User: The target is signal peptidase I from Actinomycetes: MTDWTSGNAAEDGQPTRGWLVGHFIDPSEGVRSSNDVEVKWGIHPAGDKRPEWTSDDQRTTLVLLVEGHFRVDVTDGSKTMERPGDYIMWGAGVDHSWEALADSVVMTVRWPSQT
The starting antibody Fv is: VH: EVQLVESGGGLVQPGGSLRLSCAASGFTISDFYMNWVRQAPGKGLEWVGEIDSDSKSYTTHYAESVKGRFTISRDDSKNSLYLQMNSLKTEDTAVYYCARLDRYNDIDNPYEPGDDPWGQGTTVTVSS VL: DIVMTQTPLSLSVTPGQPASISCKSSQSLDLFGVNSFLNWVLQKPGQSPQRLIYEVSNRDSGVPDRFSGSGSGTDFTLKISRVEAEDVGVYYCMQIRSLITFGQGTKLEIK

Co-folded model of the target and the binder:
Amino acid sequence: MTDWTSGNAAEDGQPTRGWLVGHFIDPSEGVRSSNDVEVKWGIHPAGDKRPEWTSDDQRTTLVLLVEGHFRVDVTDGSKTMERPGDYIMWGAGVDHSWEALADSVVMTVRWPSQT
Amino acid sequence: EVQLVESGGGLVQPGGSLRLSCAASGFTISDFYMNWVRQAPGKGLEWVGEIDSDSKSYTTHYAESVKGRFTISRDDSKNSLYLQMNSLKTEDTAVYYCARLDRYNDIDNPYEPGDDPWGQGTTVTVSS
Amino acid sequence: DIVMTQTPLSLSVTPGQPASISCKSSQSLDLFGVNSFLNWVLQKPGQSPQRLIYEVSNRDSGVPDRFSGSGSGTDFTLKISRVEAEDVGVYYCMQIRSLITFGQGTKLEIK
């Protein structure tokens, strides 16, 4: 019984477009397949931005900077993440948008993972 | 069914102008970067330019070969993309495709890719 | 602009034999160790282009598993393990790291 795994998020997330953990991961991947949480390892070239605001998600979302310089905008506020560990977090239905101010690595964690 | 249908191609003299249209159906272009790509007779694919979906600014980028002569625009209410071509040269002779060629990655993108749909193309001939 | 260079530009293959197409970029397509900014596009005779491989190595829906993509940095490869008649057409690499550019194309023919 192997109730654990390890690897590299950039490599292992590639088949699912950066997503490392969630309900959409093949059950043969073990604990990465989860209905409880979704985790994305995001790579964002400088200058990329969300073309439109969005608010269609019922999940709680955490966005955390691993490296780079990245701005997230929410209704009534924004956070410019400029050092590793800076984060922003929002609940269901919050409008948000973003821009990569430099080449950035951003981790997204949200829950639950909907089927 | 997702479709892109180009129109407006034709014969034009060097120095002339032509406007191409692309009608999208089966998806809403307002969420996507949209692209024009061309292919000269017997040649490979050449990216012409892109337009983002940010209705406040509609940022565009162009290949050097067309910059200053071509303008991309969109009308999201008509689900349509346009290419205005001015100061046409014989080198602009090609089949012109519109395409949804996504090049950005969202902080919460879908875990499966969408299609990269291409239209069937419209032919522009620039000749004396 | 990132220049994409394909080799060979033309390839004639006996059915059932393997084929390999190289694509080299003028600058690295990697970002933080991620190799996701390179697609392969196929244009079959008389048809519009269509995406074949996305993000270096992922096959689009309906693409047979005899097609495989690999590579990183500046060097990328598309392989067909056993060429079939329906594989004829022109194969392009396409980078999406920056403003989109295509390789020159590799025309695949059956001997």
Where do they meet?

Expert: The third heavy-chain CDR loop reaches a hydrophobic patch at target F70, W90 and W98, amid the basic R17, K40, R50 and R110. The light chain covers target I43, P45 and D103 to V105. All structures and outcomes here are computed predictions, with no binding measured. Numbering is sequential along each chain, and residues without a chain label are the target's.

User: What do heavy-chain S53Y and N109L do?

Expert: The serine grazes P51 and E52, while the asparagine hydrogen-bonds to R17, W19 and K40. This mutant ranks about level with the start, which remains the working design. Tyrosine packs against K49, R50 and P51, but leucine keeps only the backbone bond to W19, so gain and loss may cancel.

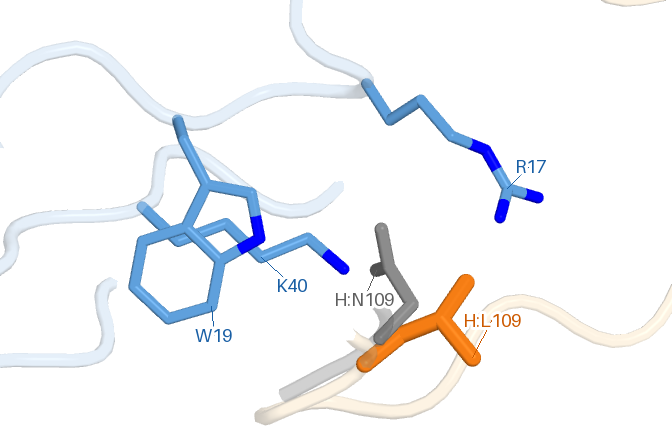
Heavy-chain N109L is shown near R17, W19 and K40, with the old side chain gray, the new one orange and target residues blue. Dashes in these pictures mark polar contacts in a single prediction; the discussion ignores those that don't recur across predictions.

User: What about heavy-chain D52W and Y104K with light-chain R97S?

Expert: The aspartate forms a salt bridge with K49, the tyrosine lies against P51 and W98, and the arginine pairs with D103. Predicted affinity decreases sharply, and no reliable pose emerges. Removing two charge pairs and an aromatic contact together may be too much.

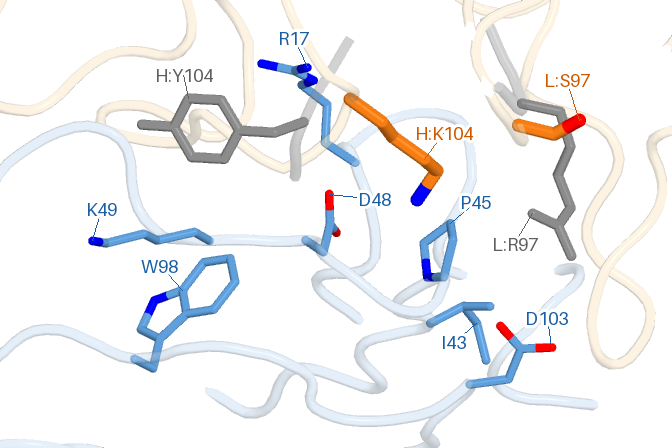
Heavy-chain Y104K and light-chain R97S appear with P45, D48, W98 and D103.

User: And heavy-chain Y111P with E112R?

Expert: The tyrosine contacts W19, H23 and F24, and the glutamate's backbone bonds to R17. The mutant ranks higher and becomes the working design. Proline rests against T16 and F24, and arginine retains the backbone bond. Proline may stiffen the loop usefully, though neither replacement is isolated.

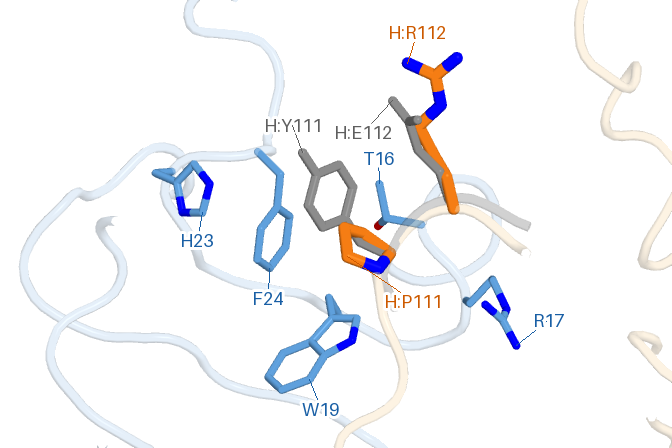
Heavy-chain Y111P and E112R are drawn with T16, R17, W19 and F24.

User: How does heavy-chain D52W fare with I107H?

Expert: The aspartate pairs with K49; the isoleucine nestles against F70, W90 and W98, its backbone bonded to T108. The pair is predicted to weaken binding greatly, leaving no dependable pose. Polar histidine may suit that greasy patch poorly, but the bulky tryptophan could also be responsible.

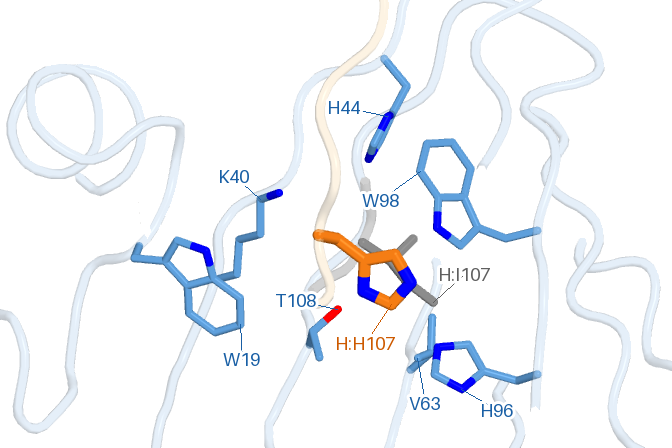
Heavy-chain I107H is shown among V63, H96, W98 and T108.

User: What happens with heavy-chain N105L alone?

Expert: The asparagine hydrogen-bonds to K40 and, through its backbone, to H44. The mutant ranks far lower and cannot be placed with confidence. Leucine is similar in size but cannot bond through its side chain, suggesting that polarity beside K40 matters.

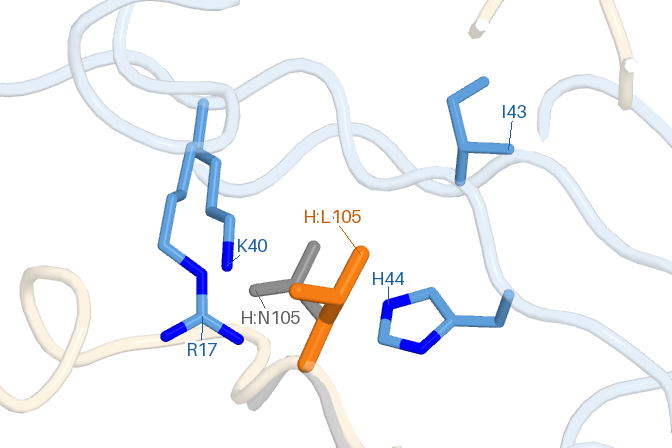
Heavy-chain N105L appears beside R17, K40 and H44.

User: And heavy-chain P110S with light-chain E55Y?

Expert: The proline's backbone bonds to R17; the glutamate pairs with R17 and makes a backbone bond to Q14. Predicted affinity decreases. Serine only brushes R17 and W19, and tyrosine leans on Q14, so a looser hold on R17 is a plausible cause.

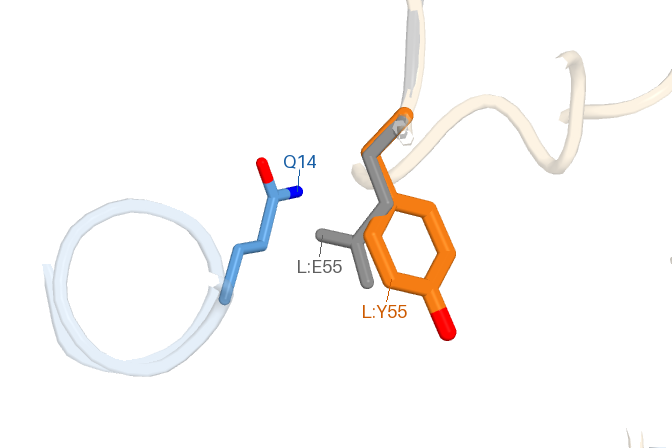
Light-chain E55Y is shown by Q14, with the old binder overlaid on the new pose.

User: What of heavy-chain I29V, Y104W and N109G?

Expert: The isoleucine has no lasting target contact, the tyrosine touches D48, and the asparagine contacts R17, W19 and K40. Predicted affinity increases, and all three replacements join the working design. Valine stays off the target, tryptophan spreads over R50, P51 and W98, and glycine keeps the backbone bond to W19. The broader ring or a more flexible backbone could explain the gain.

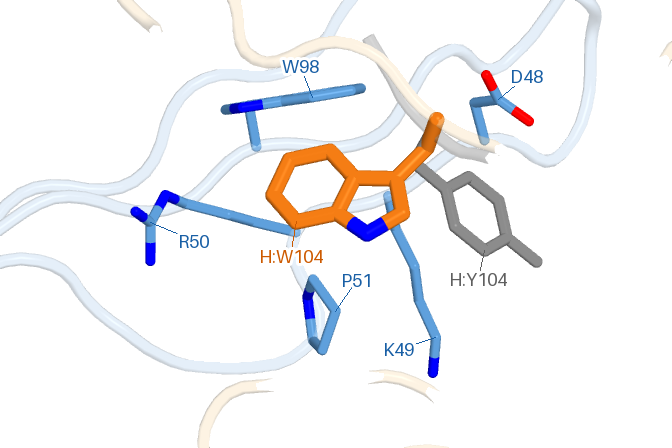
Heavy-chain Y104W is drawn with D48, R50, P51 and W98.

User: What about heavy-chain Y33A and R112G?

Expert: The tyrosine sits against P51, and the arginine now only skims R17. The ranking hardly moves, so the working design stays. Alanine gives up P51 and glycine still skims R17, suggesting that neither old side chain is essential.

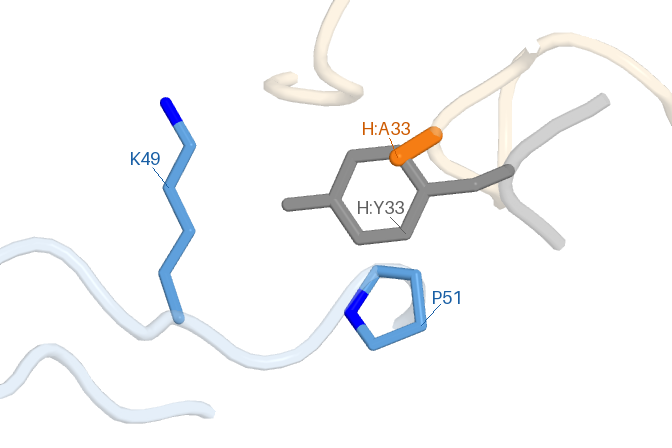
Heavy-chain Y33A appears near K49 and P51.

User: And heavy-chain G109Q with light-chain E55Y?

Expert: The glycine's backbone bonds to W19, while the glutamate holds Q14 and R17. This mutant ranks lower. Glutamine keeps the W19 bond, but tyrosine contacts only Q14, and two salt bridges to K49 disappear elsewhere. Both mutants carrying light-chain E55Y fall back, which implicates it without isolating it.

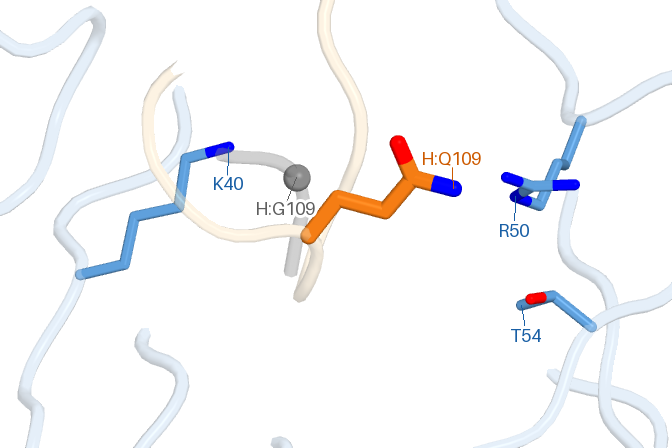
Heavy-chain G109Q is shown with K40, R50 and T54.

User: How about heavy-chain D102W and I107Y with light-chain V34I?

Expert: The aspartate has no stable contact, the isoleucine fits against F70 and W98, and the valine touches A10 and I43. Predicted affinity decreases steeply. Tryptophan reaches R17, tyrosine trades F70 for V63 and T108 packing, and the new isoleucine adds Q14. Meanwhile heavy-chain W104 loses R50, P51 and W98, perhaps because added bulk displaces the loop.

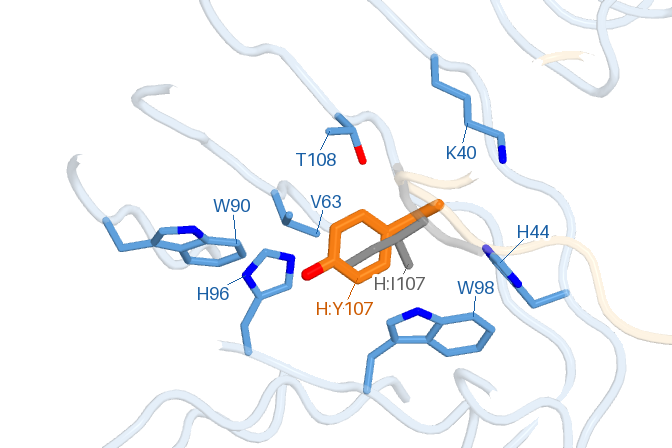
Heavy-chain I107Y is drawn among V63, W90, W98 and T108.

User: What do heavy-chain Y33Q and I107V do?

Expert: The tyrosine contacts P51, and the isoleucine F70 and W98. These replacements are predicted to weaken binding. Glutamine loses P51, while valine keeps the same partners. Since removing this tyrosine is tolerated in another mutant, the likelier cause is that smaller valine fills the space less well.

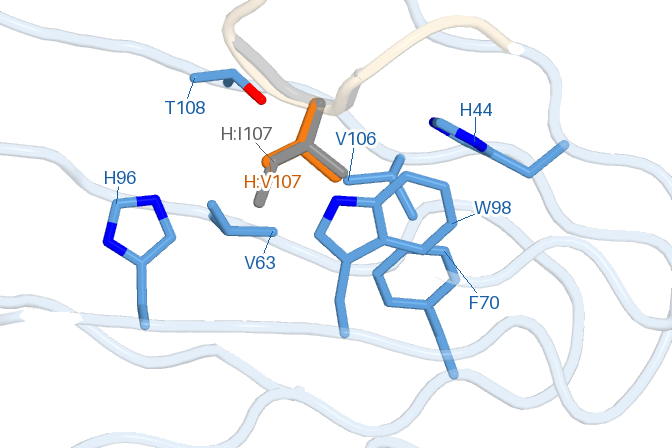
Heavy-chain I107V appears with F70, W98 and T108.

User: And heavy-chain S53Y with W104Y?

Expert: The serine touches and hydrogen-bonds to P51; the tryptophan covers R50, P51 and W98. Predicted affinity is about unchanged, and neither replacement is kept. Heavy-chain Y53 bonds to R50 and contacts P51 and E52, possibly compensating for heavy-chain Y104, which retains only W98.

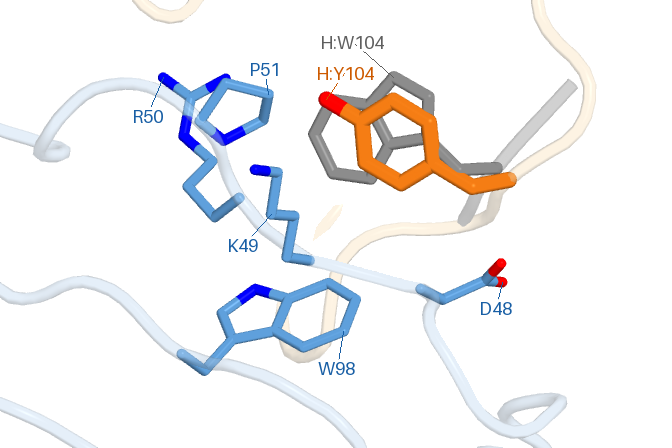
Heavy-chain W104Y is shown beside R50, P51 and W98.

User: What if heavy-chain S53Y and P113D come with light-chain R97K?

Expert: The serine contacts P51, the proline rests on R17, and the arginine grazes P45 and D103. The mutant ranks alongside the working design and is not adopted. Tyrosine keeps P51, aspartate gains a salt bridge to R17, and lysine makes no persistent contact. Heavy-chain D52 loses its bridge to K49, which may offset the gain.

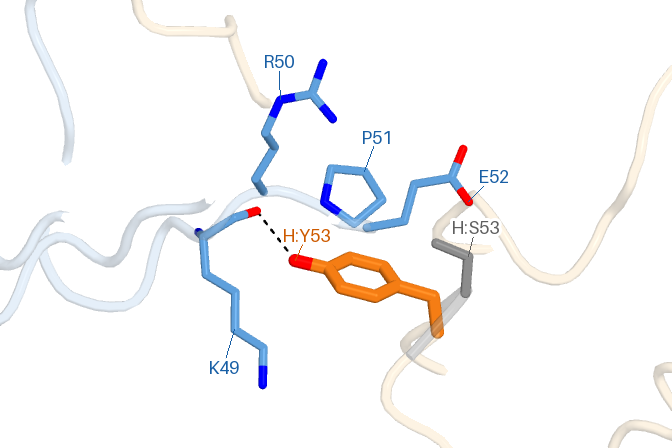
Heavy-chain S53Y is drawn near K49, R50, P51 and E52.

User: What about light-chain L31F?

Expert: The leucine lies against I43, P45 and D103. This replacement is predicted to strengthen binding and enters the working design. Phenylalanine contacts I43, H44, D103, S104 and V105, so its flat ring probably covers these strands more fully. Elsewhere, heavy-chain D54 switches its salt bridge from K49 to R50.

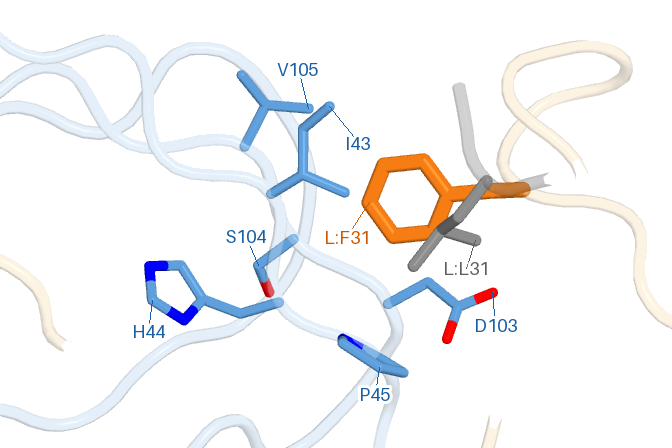
Light-chain L31F appears with I43, H44, P45 and D103 to V105.

User: And heavy-chain D102E?

Expert: The aspartate now engages R17 through packing, a salt bridge and a backbone bond. Predicted affinity holds steady, and aspartate stays. Glutamate keeps only the packing; new contacts elsewhere, with K49 and W53, may make up the difference.

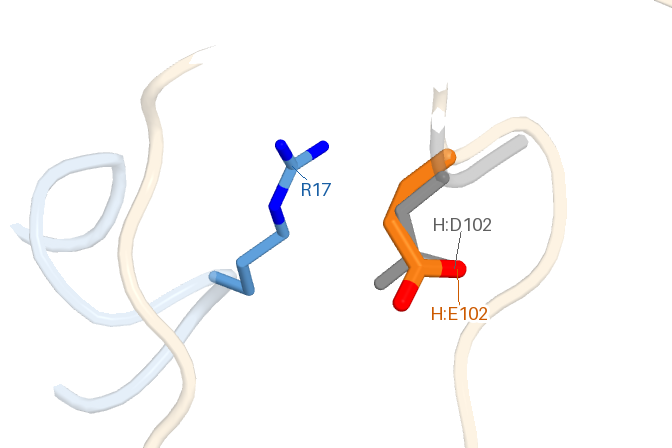
Heavy-chain D102E is shown beside R17.

User: How does heavy-chain I107Q fare?

Expert: The isoleucine presses against F70 and W98, with a backbone bond to T108. The mutant ranks far lower. Glutamine hydrogen-bonds to H44, V106 and T108 but loses F70. Those bonds probably cannot repay the cost of burying a polar amide.

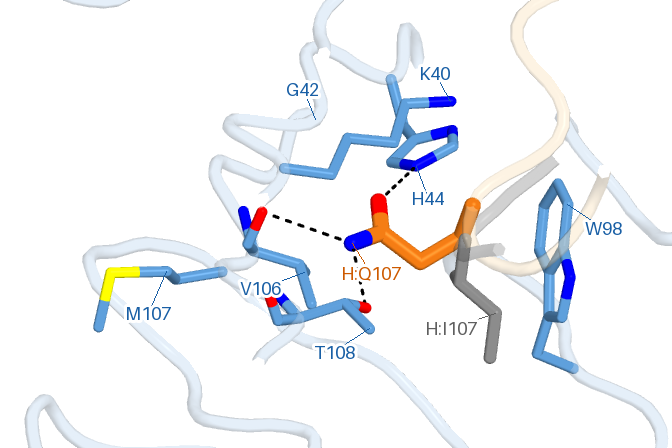
Heavy-chain I107Q is drawn with H44, W98, V106 and T108.

User: And light-chain S98D?

Expert: The serine has no sustained contact with the target. The rank is essentially unchanged, so serine stays. Aspartate finds no partner either, which likely explains the result.

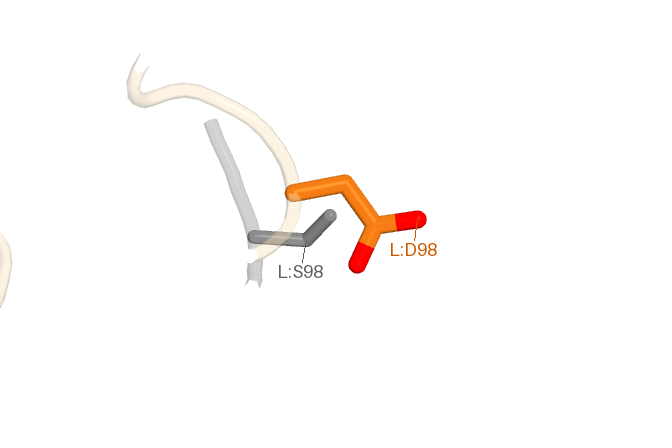
Light-chain S98D is shown with no target residue near enough to draw.

User: Which design is best overall?

Expert: The one carrying heavy-chain I29V, Y104W, N109G, Y111P and E112R with light-chain L31F ranks far higher than the start, and its interface is confidently predicted.
Its sequence is: VH: EVQLVESGGGLVQPGGSLRLSCAASGFTVSDFYMNWVRQAPGKGLEWVGEIDSDSKSYTTHYAESVKGRFTISRDDSKNSLYLQMNSLKTEDTAVYYCARLDRWNDIDGPPRPGDDPWGQGTTVTVSS VL: DIVMTQTPLSLSVTPGQPASISCKSSQSLDFFGVNSFLNWVLQKPGQSPQRLIYEVSNRDSGVPDRFSGSGSGTDFTLKISRVEAEDVGVYYCMQIRSLITFGQGTKLEIK

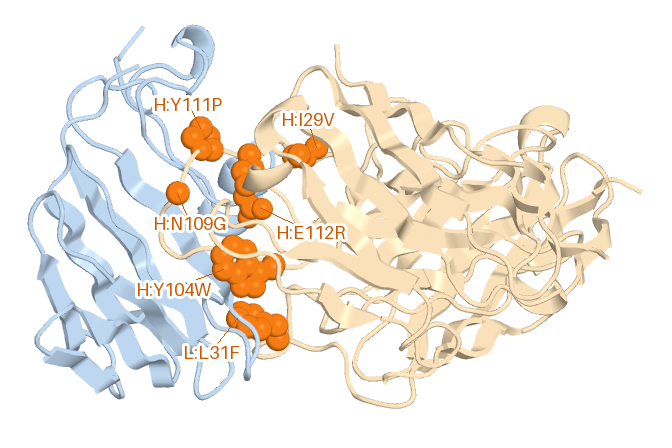
The final complex shows the target in pale blue, the binder in pale orange and the replaced side chains as orange spheres.

User: What does this target want from a binder?

Expert: The predictions favor a hydrophobic anchor with polar neighbors: heavy-chain I107 against F70 and W98, heavy-chain N105 bonded to K40, and heavy-chain D106, never varied here, paired with R50. They also favor aromatic rings at light-chain position 31, over I43 and V105, and at heavy-chain position 104, beside W98. Heavy-chain G109 and P111 belong to higher-ranking combinations, though their separate contributions are unknown. Acidic partners appear to suit R17, but adding another brings no clear gain.

The clearest things to avoid are glutamine at heavy-chain 107 and leucine at heavy-chain 105. Resizing the anchor, heavy-chain D52W and light-chain E55Y also look unfavorable, although each appears only alongside other replacements. At the anchor, a snug nonpolar fit seems to matter more than extra hydrogen bonds.